# Reading a nanobody interface with dihydroneopterin aldolase

Target, an archaeal dihydroneopterin aldolase or one domain of it: MDKIILQECSFQAHIGVSDDERNTKQEILIDIELHTDITKAAESDNIDDTINYSAVHSLIKEKIDEKPYKLLETLAEELVTTLFTQFSVEKVTIRVMKSLPKKNIKYAAVEIERAK

Starting nanobody: QVQLVESGGGSVQAGGSLRLSCAASGNTVSSYNVGWFRQAPGKEREGVAALLTGAGTTYYADSVKGRFTVSLDNAKNTVYLQMNSLKPEDTALYYCAAVELGKLRNPLSEKSFDYWGQGTQVTVSA

This is the structural model for those sequences.
Amino acid sequence: MDKIILQECSFQAHIGVSDDERNTKQEILIDIELHTDITKAAESDNIDDTINYSAVHSLIKEKIDEKPYKLLETLAEELVTTLFTQFSVEKVTIRVMKSLPKKNIKYAAVEIERAK
Amino acid sequence: QVQLVESGGGSVQAGGSLRLSCAASGNTVSSYNVGWFRQAPGKEREGVAALLTGAGTTYYADSVKGRFTVSLDNAKNTVYLQMNSLKPEDTALYYCAAVELGKLRNPLSEKSFDYWGQGTQVTVSA
């Protein structure tokens, strides 16, 4: 199945298990794969025949800004649910990444995949 | 099938306000993403605003940002478009449109929407 990819989308988020971490915005990176048929858009060369990935990005930003999160797992699951609720996609793969430089870890991530 | 009826159009002076209503029947409006579109004489129909009811997310065309607000009243099964600081270039026939949740592609594109009202006229005098 064809897919649309949004790679290394940067967001500022209130996320973390400890109150101190969660109360300060930090950068997270999100990779998104939207599995959908792109054949019609490829034939028509018309943005109206594909999923508008700028609209997808805006929706994700709004969900991240809506509330704080403790776990990457919770954020990832809520984002996937929101994308399925709104957009015409067959499968979504999402990876949410957080930097852990003080623990000598470049980043920790959760990746989930859900299909209709 | 959802049926949509727009109301609240009329004539106003530049700088004035109007509130359009999109009353839904046949289904609950919260089962749909709703968009507002407009068509001025001799121009193509353009997206104005959208409400993604499942997420509560709104989208606005750049030409109306900060002036127009879309909202939902579930109890009345109605979506509103509040239009403030109206300009003569806002003169158009305004339509509401709907598409089922999970079927949206582009919130400001008329091709994303399957169900349409008949429109309500808005006229803004200089």

The site spans helical target residues, including D48, L59, E62 and T81 to Q86, and loop residues T50 to N52, F87 and S88. Numbering runs sequentially along each chain, not by an antibody scheme. All structures and outcomes here are computed rather than measured, and real binding may differ.

Each variant makes one change to the nanobody's running best. At first this is the starting design, which has no reliable placement on the target.

## 1. L to F at position 104

What does an aromatic ring do here in CDR3?

It is predicted to weaken binding, and L104 stays. Neither design settles into a dependable pose, so contacts cannot explain the difference.

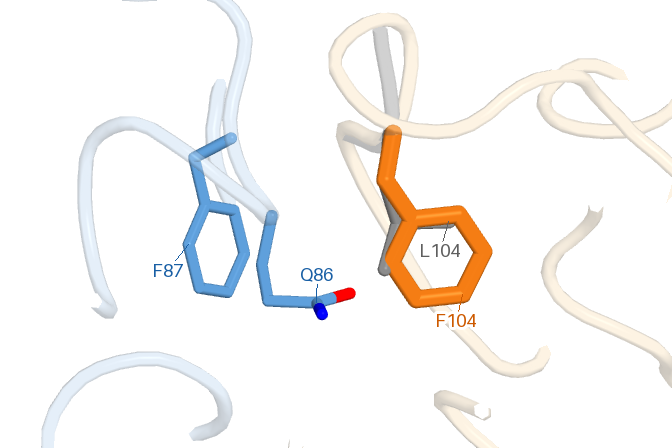
L to F at position 104 near target Q86 and F87, with the old side chain gray, the new one orange and target residues blue. In every panel, a dashed line is a polar contact in that particular model; the text counts only contacts that most of the models share.

## 2. G to D at position 102

How does an acid fare in place of this CDR3 glycine?

Predicted binding is reduced, and G102 stays. Aspartate adds charge and restricts the backbone, but with both poses uncertain, the cause is unknown.

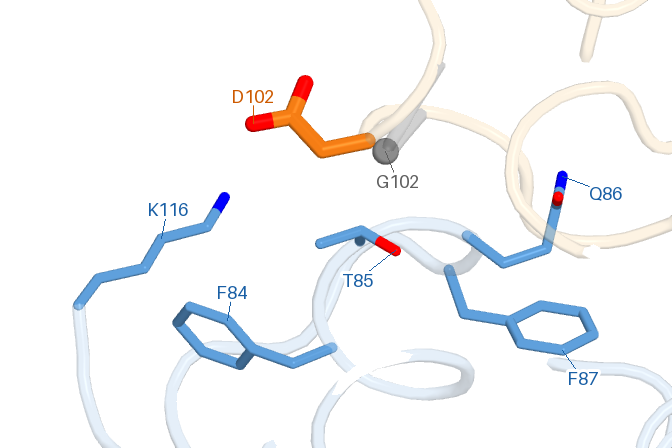
G to D at position 102, with target F84 to F87 and K116.

## 3. R to K at position 105

Does it matter which positive residue CDR3 carries here?

Lysine is predicted to strengthen binding, and this variant becomes the running best. A credible pose emerges, with K105 lying against target T50 and I51 and forming a backbone-to-backbone hydrogen bond with target N52. Its slimmer tip may fit this loop more easily than arginine's broad one.

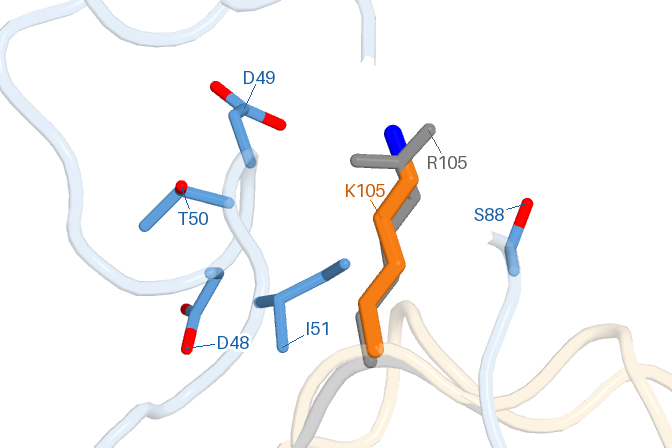
R to K at position 105, with target D48 to I51 and S88.

## 4. G to A at position 54

What comes of adding a methyl group in CDR2?

Predicted binding is essentially unchanged, so G54 stays. Glycine's backbone hydrogen bond to target Q86 goes, and alanine only grazes target T85 and Q86. Nearby losses and gains may cancel: nanobody A55 loses its contacts with target L59 and K63, while nanobody T57 and Y59 gain hydrogen bonds to target E62 and A55, respectively.

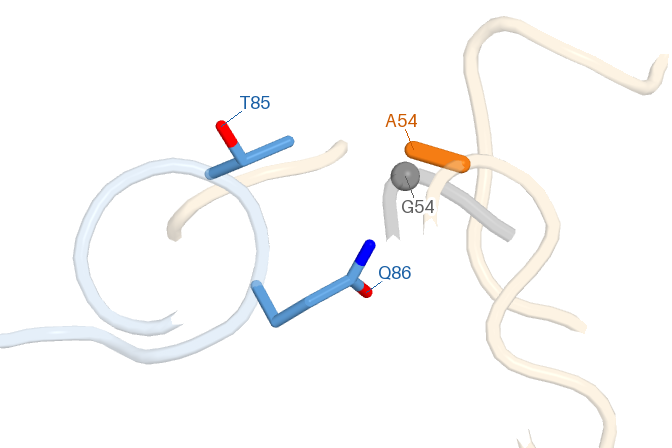
G to A at position 54, with target T85 and Q86.

## 5. G to F at position 54

And a benzyl side chain at the same position?

The modelled interface improves greatly, making this the running best. F54 keeps the backbone hydrogen bond to target Q86 and rests against target T82, T85 and Q86. Nanobody T57 and Y59 gain the same hydrogen bonds as with alanine, so the ring's coverage of the helix is the likelier source of the gain.

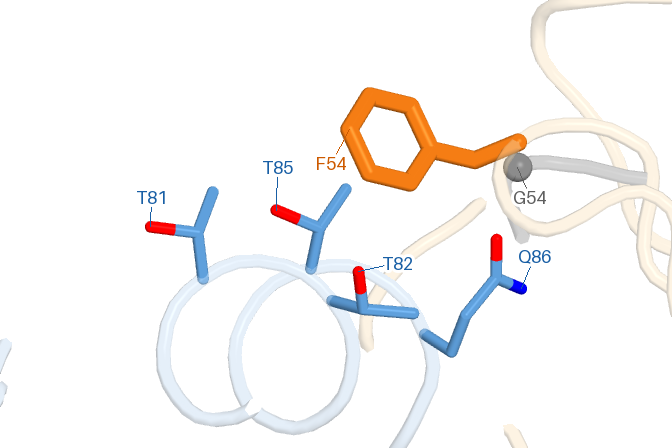
G to F at position 54, with target T81, T82, T85 and Q86.

## 6. F to L at position 54

Is leucine interchangeable with phenylalanine here?

The variant is a far poorer predicted binder, and F54 stays. Leucine only brushes target T85 and Q86, losing the T82 contact and the hydrogen bond. Nanobody A55 also lets go of target L59 and Q86. Despite new contacts from nanobody L52 and L104, hydrophobicity alone seems insufficient without the broad, flat ring.

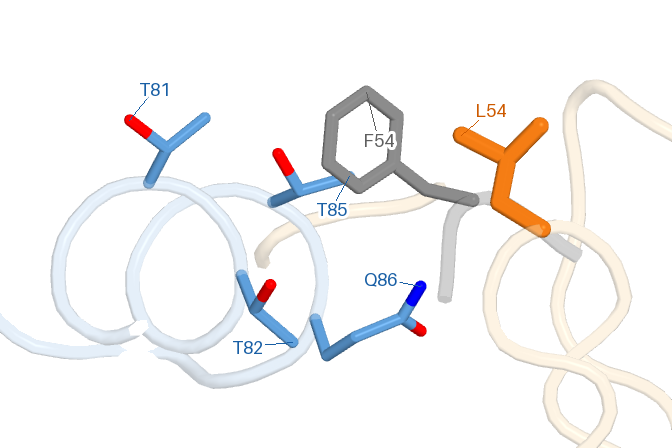
F to L at position 54, with target T81, T82, T85 and Q86.

## 7. A to P at position 55

What happens when proline stiffens CDR2?

Predicted binding is sharply reduced, so alanine stays. It sits against target L59 and Q86 and hydrogen-bonds to Q86 through its backbone, whereas the proline variant has no trustworthy pose. Proline lacks an amide hydrogen and constrains the loop, either of which could disrupt this arrangement.

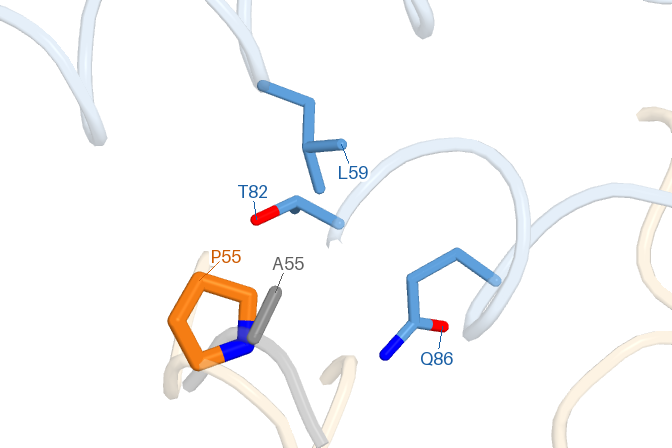
A to P at position 55, with target L59, T82 and Q86.

## 8. L to S at position 52

How does a small polar residue do at this CDR2 position?

The modelled interface deteriorates badly, and L52 stays. Leucine leans on target Q86 and F87, while with serine the nanobody cannot be placed reliably. Serine probably offers too little nonpolar bulk to fill that space.

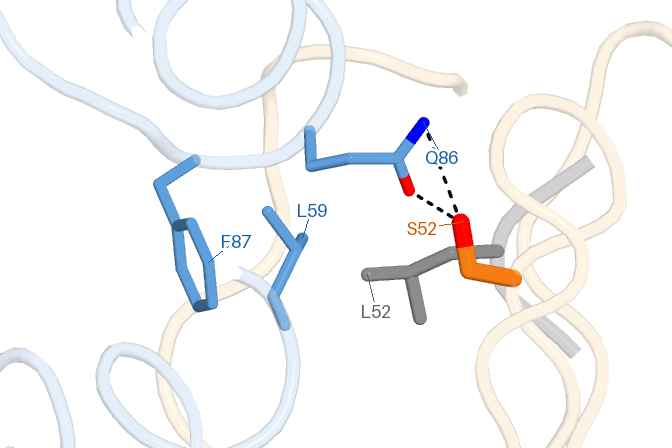
L to S at position 52, with target L59, Q86 and F87.

## 9. S to G at position 109

What follows from removing this CDR3 side chain?

Predicted binding is improved, and the variant becomes the running best. Serine touches and hydrogen-bonds to target D48. Glycine scarcely reaches it, but nanobody N106 now hydrogen-bonds to D48 instead. Extra room or flexibility may let the loop settle more favorably.

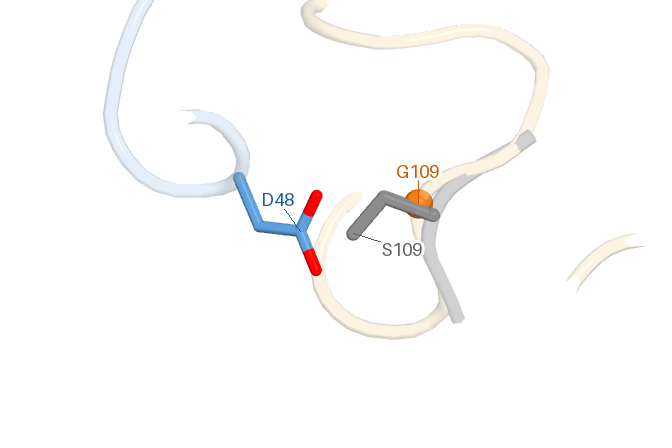
S to G at position 109, with target D48.

## 10. F to H at position 54

How does histidine's ring compare with phenylalanine's?

It is predicted to weaken binding, so F54 stays. Histidine keeps the contact with target T85 but loses T82 and the backbone hydrogen bond to Q86. Nanobody A55 loses its hold on Q86 too. A smaller, more polar ring appears to cover this helix less well.

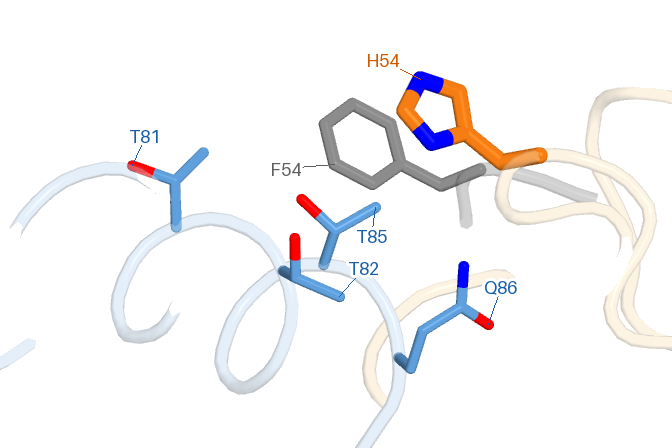
F to H at position 54, with target T81, T82, T85 and Q86.

## 11. F to Y at position 113

What does an added hydroxyl do near the end of CDR3?

Predicted binding is about the same, and F113 stays. Neither ring makes lasting contact with the target, so the hydroxyl presumably has little to act on.

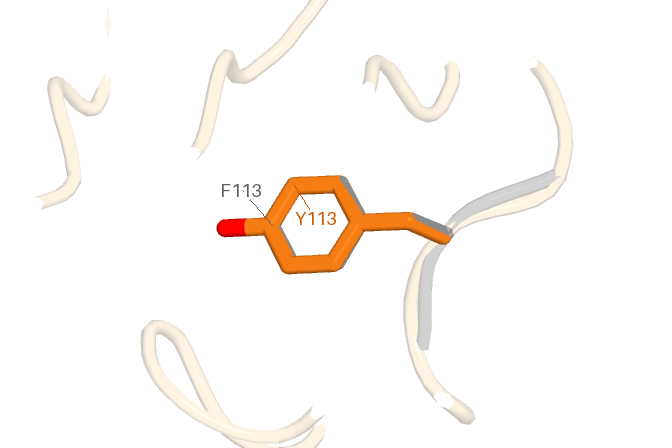
F to Y at position 113, with no target residue close enough to draw.

## 12. L to E at position 104

What is the effect of a negative charge here?

Predicted binding is greatly reduced, and L104 stays. Leucine nestles against target F87 and shares a backbone hydrogen bond with target S88, but the glutamate variant has no dependable pose. A carboxylate is probably a poor partner for that nonpolar ring.

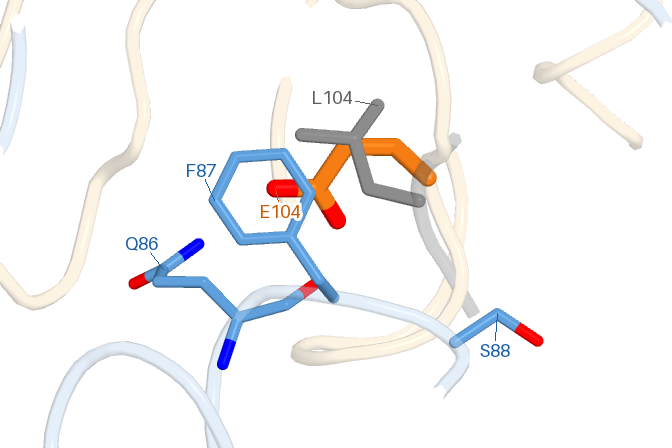
L to E at position 104, laid onto the earlier design's pose, with target Q86, F87 and S88.

## 13. L to M at position 52

How does a longer, more flexible hydrophobic residue compare?

The modelled interface is about as good, so L52 stays. Methionine keeps leucine's contact with target Q86 and also reaches target L59. Nanobody T57 and Y59 lose their hydrogen bonds, while Y59 gains contact with target S54 and S58. Unlike serine, methionine seems to supply enough nonpolar bulk.

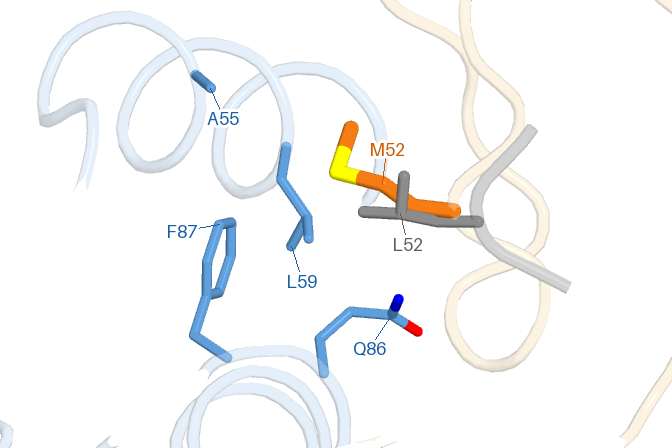
L to M at position 52, with target A55, L59, Q86 and F87.

## 14. T to R at position 53

What does a long, charged side chain do here in CDR2?

The variant is a much poorer predicted binder, and T53 stays. Both residues only skim target Q86, so the effect looks indirect. Nanobody T57, Y59 and G102 lose hydrogen bonds to target E62, A55 and Q86, respectively. Arginine may shift the loops at a cost that new contacts from nanobody F54 and Y59 do not repay.

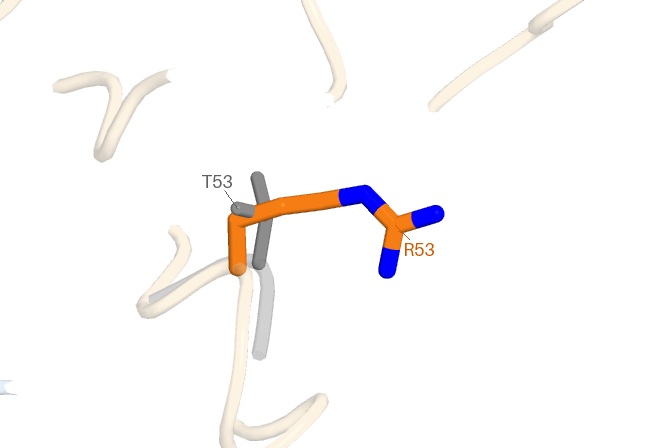
T to R at position 53, with no target residue close enough to draw.

## 15. G to L at position 102

What results from giving this position a hydrophobic side chain?

The modelled interface deteriorates severely, and G102 stays. Glycine's backbone hydrogen-bonds to the backbones of target T85 and Q86. Leucine keeps the T85 bond and adds contact there, but loses the Q86 bond. Together with the aspartate result, this suggests that the close backbone approach needs glycine.

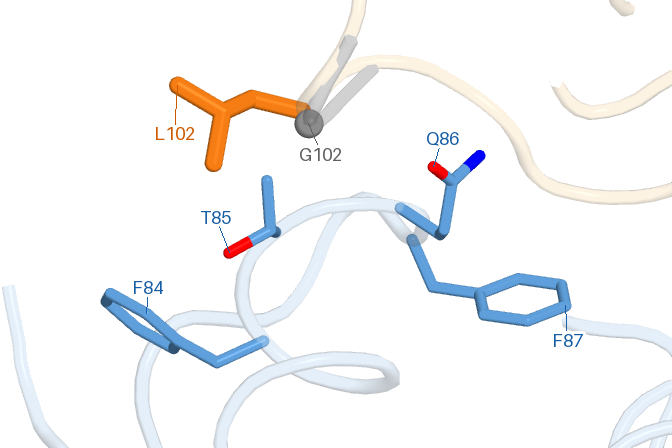
G to L at position 102, with target F84 to F87.

## 16. G to Y at position 109

How does a large aromatic residue fare beside target D48?

It is predicted to weaken binding greatly, so G109 stays. Tyrosine presses against target I47 and D48, where glycine makes only glancing contact with D48. The added contacts do not explain the loss, though bulk may strain the loop.

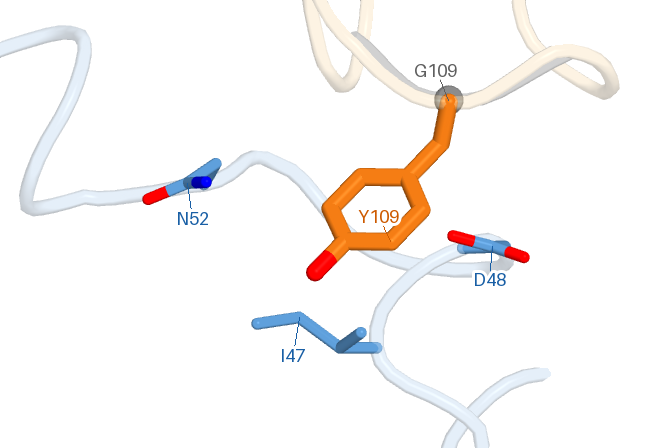
G to Y at position 109, with target I47, D48 and N52.

## 17. T to I at position 57

What happens when this CDR2 residue trades its hydroxyl for hydrocarbon?

Predicted binding is effectively unchanged, and T57 stays. Isoleucine still touches target E62 but gives up threonine's hydrogen bond to it and the contact with target L59. Nanobody F54 gains contact with target T81. The hydrogen bond therefore appears dispensable.

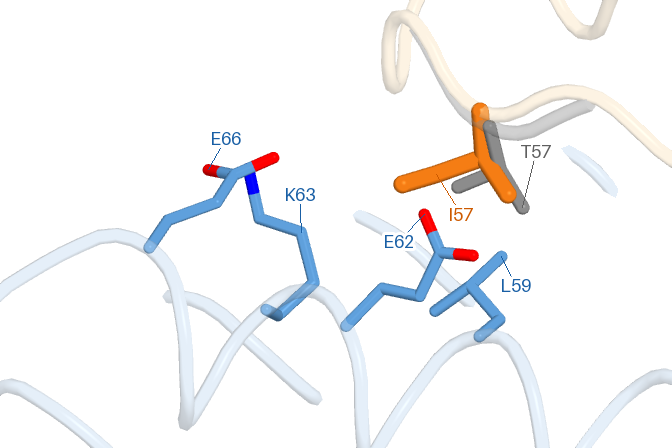
T to I at position 57, with target L59, E62, K63 and E66.

## 18. G to K at position 109

What does a positive charge do opposite target D48?

Predicted binding is reduced, and G109 stays. Lysine lies against D48 and forms a salt bridge that glycine cannot, but nanobody N106 loses its hydrogen bond to D48. Since serine and tyrosine also trail glycine, room or flexibility seems to matter more here than direct contact.

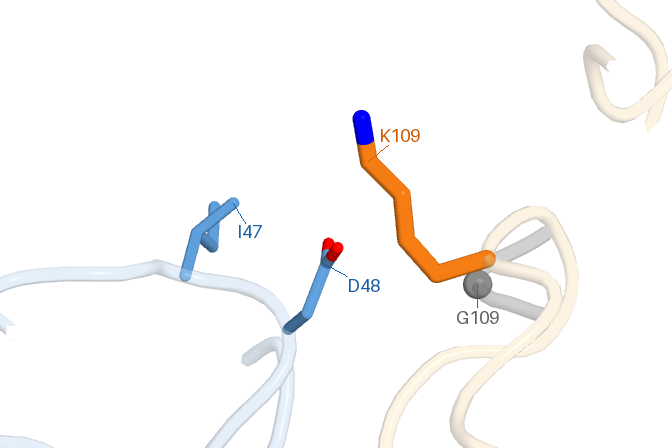
G to K at position 109, with target I47 and D48.

## The resulting design

The best design is variant 9, which carries R to K at position 105, G to F at position 54 and S to G at position 109. It is a far better predicted binder than the start, with moderate confidence in its modelled interface.

Final nanobody: QVQLVESGGGSVQAGGSLRLSCAASGNTVSSYNVGWFRQAPGKEREGVAALLTFAGTTYYADSVKGRFTVSLDNAKNTVYLQMNSLKPEDTALYYCAAVELGKLKNPLGEKSFDYWGQGTQVTVSA

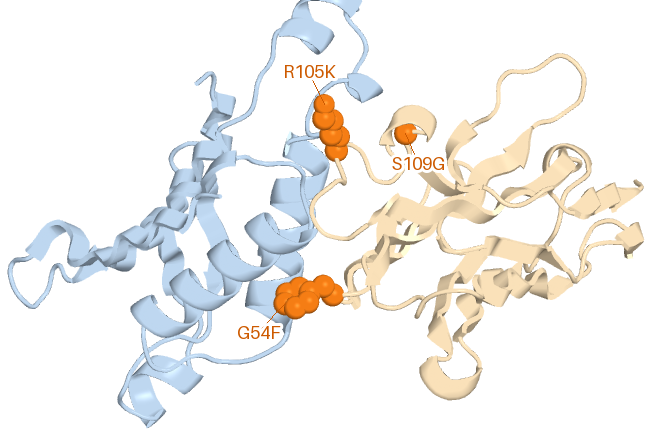
The whole final complex, with the target pale blue, the nanobody pale orange and side chains that differ from the start as orange spheres.

## What this target wants

Around target T82 to Q86, the predictions favor phenylalanine at nanobody position 54, a sizeable nonpolar residue such as leucine or methionine at 52, and alanine over proline at 55. Target Q86 is a hub, hydrogen-bonding with nanobody N33 and the backbones of F54, A55 and G102.

In CDR3, they favor glycine at 102 for backbone pairing, leucine at 104 against target F87, and lysine over arginine at 105 along target T50 to N52. Glycine is preferred at 109, with nanobody N106 bonding to target D48 and N52. Nanobody K111 forms a modelled salt bridge with target D49, though its value is untested.

Positions 57 and 113 tolerate the changes tried. The predictions argue against serine at 52, arginine at 53, leucine or histidine at 54, glutamate or phenylalanine at 104, and adding side chains at 102 or 109, even ones that make new contacts.